# Fitting a helical minibinder to an Orf3-like domain

A loop tryptophan was the most distinctive residue of the site chosen on a plasmid pRiA4b Orf3-like domain-containing protein from Flavobacteriales. Nearby lay other aromatic side chains, acidic residues and exposed backbone groups. The binder was a helical protein of 85 residues.

Target sequence: MIYRIRVVLDFKEDVIRDLEIDQNASFEDLHFTILKHFGLDNKELASFFISDENWTQGEEIFLQNYDENLNQMMMKNISLKSLSTRSMNYLYVYDYLKLWTFFIEIVEESKKILGENYPKKIYEYGSVPNEPPKKTFNSNLKNDDSEFNLDDEDDFLDFY

Starting binder sequence: MNELILLREFMRVQLYVLSVARNGSFEPTEEQEAAIKEYRYLVKNYPDDELLQKLKPELKELIKEFGEEFGEEAAKELLEIIFGV

Computed backbone of the complex, before any changes:
């Protein structure tokens, strides 16, 4: 069986890649597949996070062992199928400084097509930016109707 | 100080800010609360660390951009949660 995985870049414009990948592939295999289809170098740190339909950051899946803790889930040791019973939604971060962030959803399960090679890209929309996307805050923090001008930006910045 | 740990906690705190913007809730998850506490500890105990001095402006800029979009009071709430002030 294979998964169809939708990968959406966290960006002001829609940049989407849908991938087909073996359900028994590792999160490390998915990591390399995402980098390939977004044109990113394989030279930086990365993490997946188990998430939900609200994209809440949950338990981390590590590319490399950063600490000698015994409880770290490692990408190379974890299959996509093994976690699909816990969640169909993941966050992926590439480059902890530049913060390339992706919303990942397992959207479909199907049979392999005989003679096809996996993983493969099956859908593409939008162009990947050359620089890490500047975050734009255009989403649902609308419960507060105070959009008044900041009187004193220096006071706002004093906590740094 | 382990700079990989600092860089990871910095990343997780930035993800918290982005999640507040996305979901409209200041309530951190347990994982986010742990990241905030660890980042605050590192800032307090290693104020002269060279990597930390490079990272502070990035987080400051993110919170400033959040405040420009959502208002000063929302940005002050983030600062209080992240830095305890």

All structures and binding outcomes described here were computed, and none came from an experiment.

In the starting model, binder helix 1 ran from target Y66 and Y96, past F49, to W55. Helix 2 approached target G58, helix 3 lay against target F137, and helix 4 reached the target's C-terminal tail. Each mutant was built from, and compared with, the best design so far, called the parent sequence.

## 1. F10Y+K60A

This mutant was predicted to bind about as well as the parent sequence. In helix 1, tyrosine grazed target Y96 and L97 just as phenylalanine had, so its hydroxyl brought no evident benefit. In helix 3, K60 had rested against target L157, whereas alanine met target Y160. The pair appeared harmless but was not carried forward.

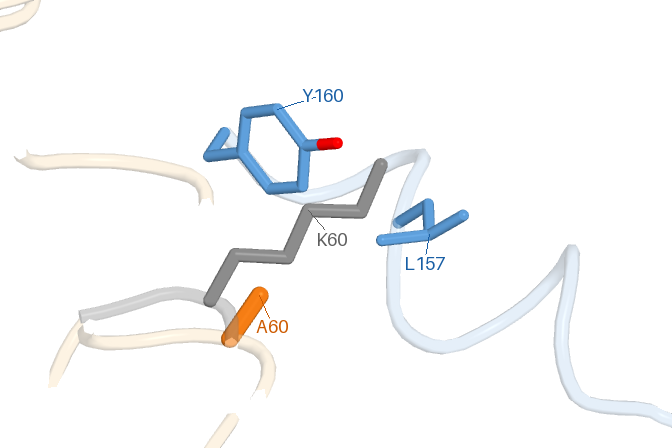
K60A near target L157 and Y160, with the old side chain in gray, the new one in orange and target residues in blue. Dashes in these pictures mark polar contacts in a single prediction; the text counts only contacts that most of the models share.

## 2. F10I

With F10I, the modelled interface deteriorated. The shorter, branched isoleucine lost the ring's light touch on target Y96 and L97. Binder L55 and V85 picked up contacts with target L97 and Y160, respectively, but binder N23 lost its hydrogen bond to the backbone of target N54. Since tyrosine had been tolerated, an aromatic ring may have mattered here despite its marginal contact.

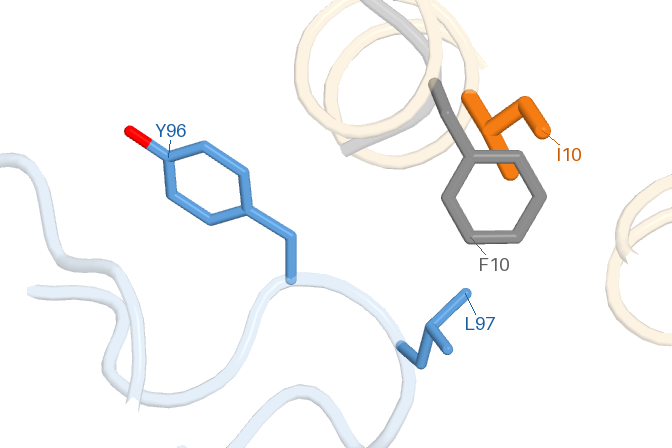
F10I beside target Y96 and L97.

## 3. R12F+K64P+E73V

The triple mutant scored below the parent sequence. In helix 1, F12 kept arginine's contact with target F49 and also reached target Q57. Positions 64 and 73 had no consistent target contact before or after. However, proline lacks a backbone amide hydrogen and could have disturbed helix 3. The bond from binder N23 to target N54 also disappeared. No single substitution could be blamed.

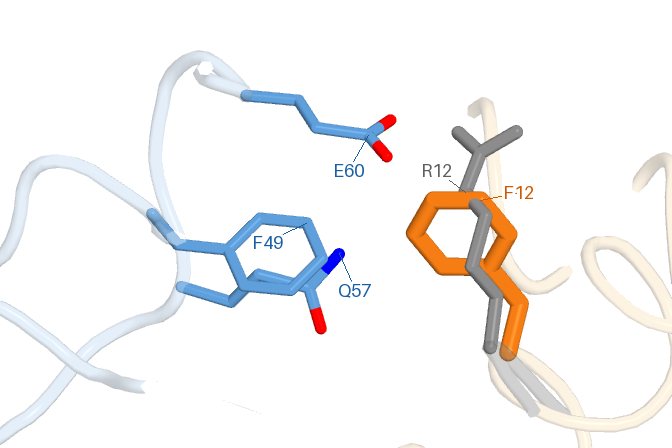
R12F with target F49, Q57 and E60.

## 4. L7S+R12I+L79P

Together, these substitutions were predicted to weaken binding. In helix 1, S7 still touched target Y96 and added L97, but I12 left target F49 and only brushed Q57 and E60. P79 retained leucine's contact with target F156, although it put a proline into helix 4. Lost contact with F49 and helix strain were both plausible causes, and the original parent sequence stood.

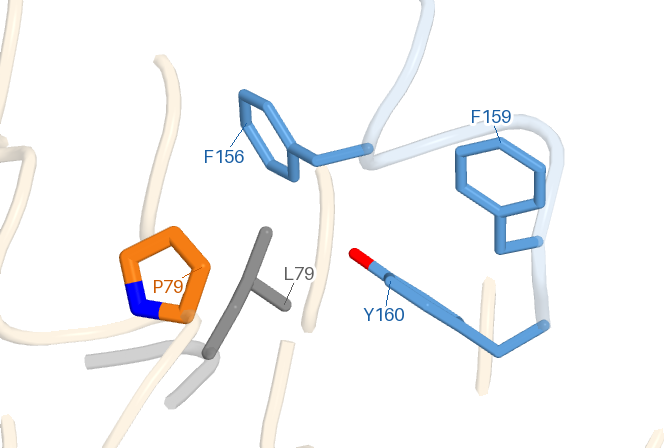
L79P near target F156, F159 and Y160.

## 5. L15H

L15H was predicted to be harmful. Leucine, in helix 1, had nestled against target F49, Q57 and V93. Histidine kept F49 and formed a backbone hydrogen bond with Q57, but lost V93. The salt bridge to target E60 also passed from binder R8 to R12. A polar ring probably suited this largely hydrophobic patch less well than leucine, even with the added bond.

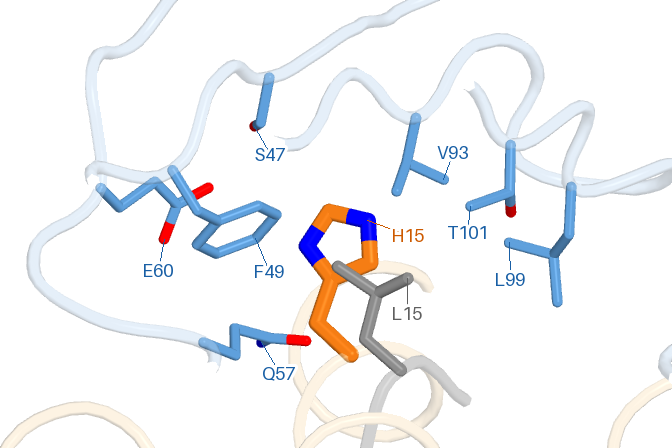
L15H among target F49, Q57, V93 and neighboring residues.

## 6. R8Y

The R8Y mutant was predicted to bind more weakly. From helix 1, arginine had contacted target F62, Y66 and Y96 and formed a salt bridge with target E60. Tyrosine kept only Y66 and Y96. Although binder R12 took over the salt bridge, binder L7 lost target Y96, and binder M11 lost target F49 and L99. The rigid ring may have unsettled the neighboring side chains.

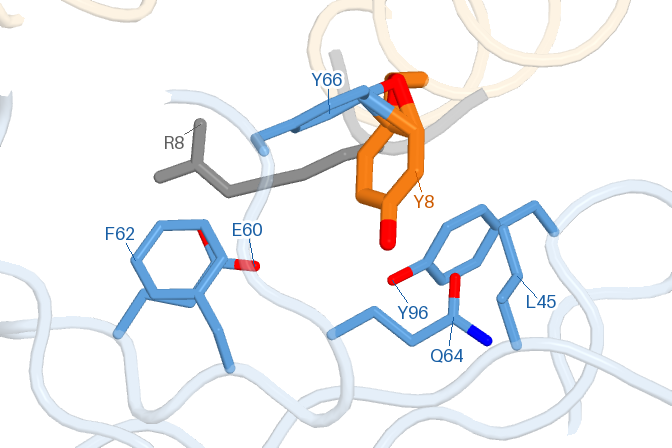
R8Y with target E60, F62, Y66, Y96 and nearby residues.

## 7. E31F

With E31F, the modelled interface improved. Glutamate in helix 2 had touched target G58, while phenylalanine covered both G58 and E59. Glycine leaves the backbone accessible to a flat ring, and the substitution also removed a negative charge near target E59 and E60. Either effect could have helped. Binder R12 gained a backbone hydrogen bond with target Q57, and binder Q32 bonded to the same residue. This mutant became the parent sequence.

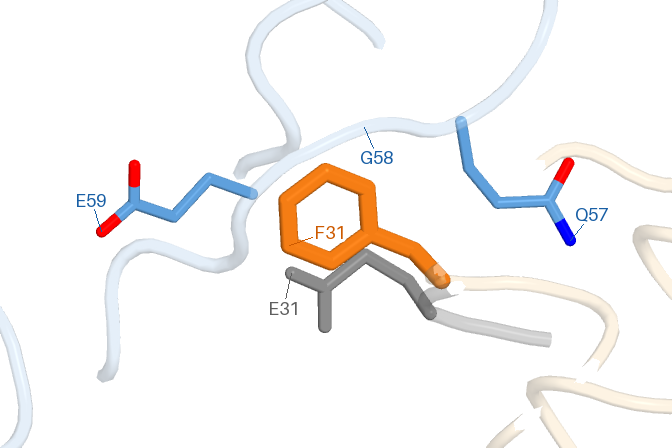
E31F beside target Q57, G58 and E59.

## 8. F31M

F31M scored far below the new parent sequence. Methionine reached target G58 but not E59. Binder R12 gained a salt bridge with target E60, yet lost its contact with F49 and its backbone bond with Q57. Because methionine is also uncharged and hydrophobic, the result suggested that the shape of the ring mattered.

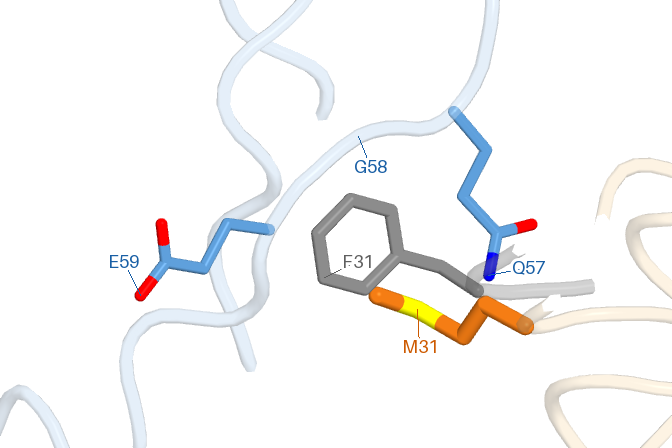
F31M beside target Q57, G58 and E59.

## 9. F31N

Asparagine at position 31 was also predicted to bind much more weakly. The small, polar side chain only skimmed target G58 and E59, and binder R12 and Q32 both lost their hydrogen bonds with target Q57. Removing the original charge was apparently insufficient. F31, which was retained, seemed to hold the surrounding contacts in place.

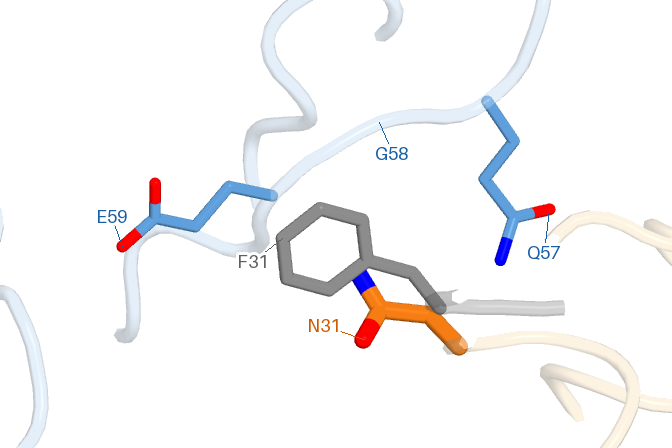
F31N against target Q57, G58 and E59.

## 10. N23K

The modelled interface deteriorated with N23K. At the end of helix 1, asparagine had hydrogen-bonded to the backbone of target N54 and to target T56. Lysine kept only the T56 bond. The binder shifted, and its R12 and Q32 lost their bonds with target Q57. A short amide probably matched this loop better than a long, flexible amine.

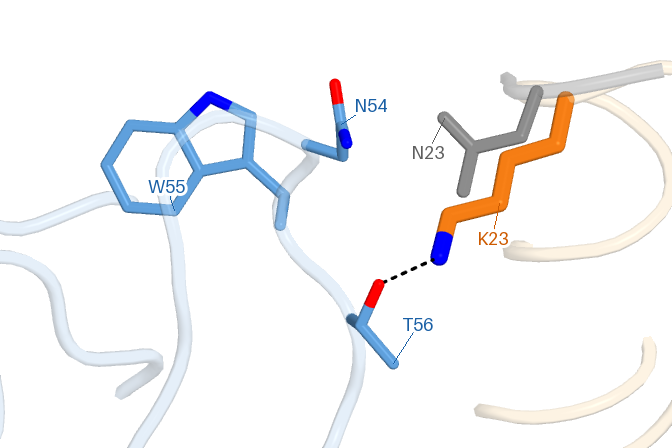
N23K at the target loop containing N54, W55 and T56.

## 11. L7Q+L15I+L55F

This combination was predicted to weaken binding greatly. Q7 preserved leucine's contacts with target Y96 and L97, and F55 in helix 3 turned a glancing contact with target L97 into a firmer one. I15, however, kept only target V93, losing F49 and Q57. Binder R12 and Q32 again lost their bonds with Q57. Given the L15H result, position 15 was a likely culprit, although I15 was not tested alone.

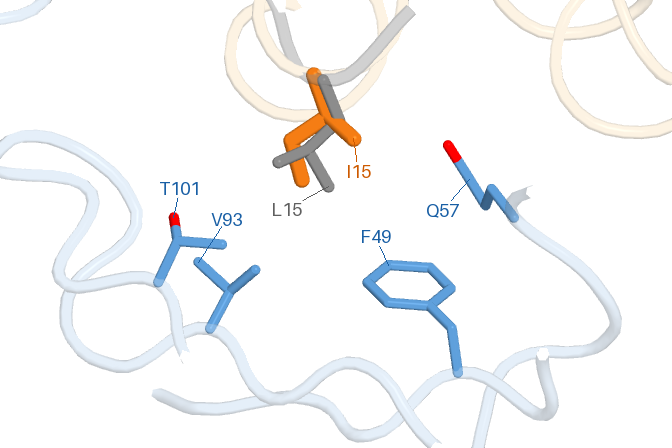
L15I with target F49, Q57, V93 and T101.

## 12. R8N+L62F

The double mutant was predicted to bind more tightly. N8 gave up arginine's salt bridge and its contact with target F62, but hydrogen-bonded to target E60, Y66 and Y96. Unlike the tyrosine tried earlier, the compact amide engaged both the acid and the two tyrosines. In helix 3, binder F62 kept leucine's contact with target F137 and added K135.

The binder shifted, and its V43 and K56 released target Y160, suggesting that these tail contacts were dispensable. Both substitutions entered the parent sequence, with their separate contributions unresolved.

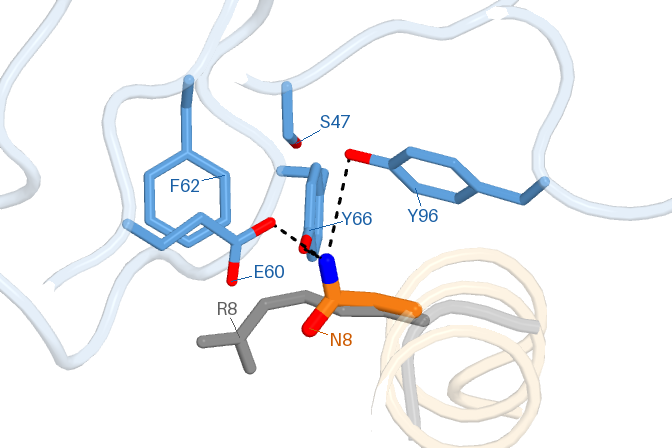
R8N with target S47, E60, F62, Y66 and Y96.

## 13. M11Y+G24S+F70Y

These substitutions were predicted to be very harmful, and the binder adopted a different pose. M11 in helix 1 had contacted target F49, V93, Y96 and L99, whereas Y11 met only Y96 and L97. Loop position 24 made no lasting target contact in either form. In helix 3, Y70 kept target F137 but lost N138 and S139. Crowding at position 11 was a possible cause, although the changed pose made individual effects hard to assign.

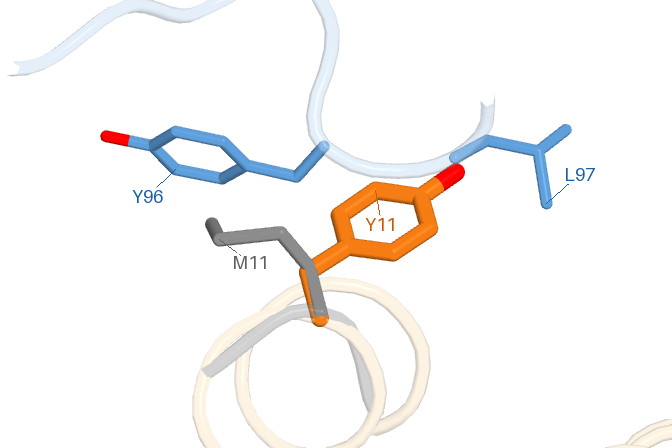
M11Y near target Y96 and L97, with the old binder laid onto the new pose.

## 14. M11A+T29N+V85G

This mutant scored above the parent sequence. Alanine kept only target Y96 from methionine's contacts. In the loop after helix 1, T29 had merely grazed target T56 and Q57, but N29 hydrogen-bonded to the Q57 backbone. Terminal position 85 had no regular target contact either way, and binder L4 gained one with target L45.

The new bond may have helped, or alanine may have let helix 1 settle more comfortably. Whatever the cause, methionine's broad contacts were not essential in this combination. All three substitutions were carried forward.

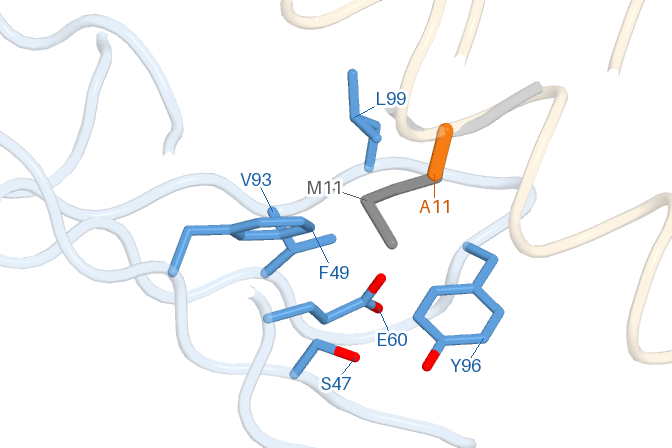
M11A with target F49, V93, Y96, L99 and surrounding residues.

## 15. F31R+F70L

The mutant was predicted to bind far more weakly than the parent sequence. R31 still touched target G58 and E59, but formed no salt bridge. L70 kept target F137 while exchanging K142 for N138 and L141. The binder shifted, and its V17 lost target F137. Removal of the ring at position 31 fitted the earlier losses there, although F70L could also have contributed.

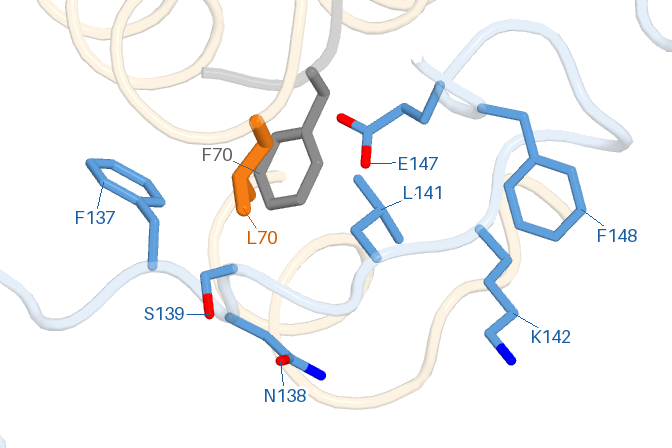
F70L near target F137, N138, L141, K142 and neighboring residues.

## The resulting design

The best design was mutant 14, carrying R8N+M11A+T29N+E31F+L62F+V85G relative to the start. Its interface was modelled with confidence, and it was predicted to bind much more tightly than the starting binder.

Final binder sequence: MNELILLNEFARVQLYVLSVARNGSFEPNEFQEAAIKEYRYLVKNYPDDELLQKLKPELKEFIKEFGEEFGEEAAKELLEIIFGG

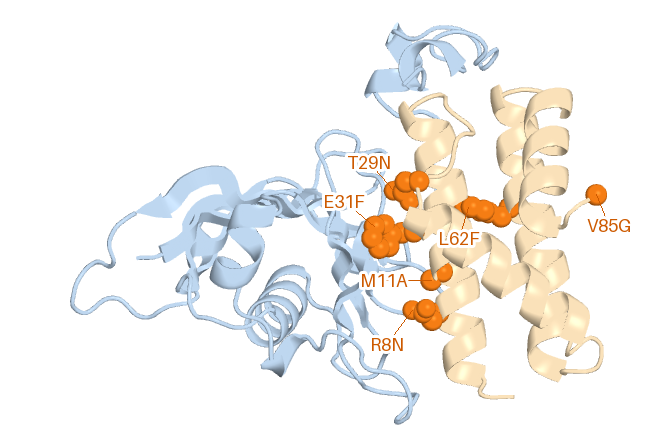
The final complex, with the target in pale blue, the binder in pale orange and side chains that differ from the start as orange spheres.

## What the predictions favored

Single substitutions gave the clearest guidance. The predictions favored phenylalanine at binder position 31 over target G58 and E59, leucine at 15 against target F49 and V93, asparagine at 23 beside the target N54 backbone, and a ring at 10 near target L97. Target Q57 served as a hydrogen-bonding hub for binder R12, N29 and Q32, while binder R22 lay against target W55.

Combined substitutions gave more tentative support to a compact amide at binder position 8, between target E60, Y66 and Y96, and to a small side chain at 11. Target F137 was best served, among the designs tried, by a hydrophobic cluster including binder V17, L18, F62, F66 and F70.

The models argued against nonaromatic residues at binder position 31, histidine at 15, lysine at 23, isoleucine at 10 and tyrosine at 8. Tyrosine at 11, isoleucine at 15 and prolines within helices were also suspect, though each appeared only alongside other substitutions.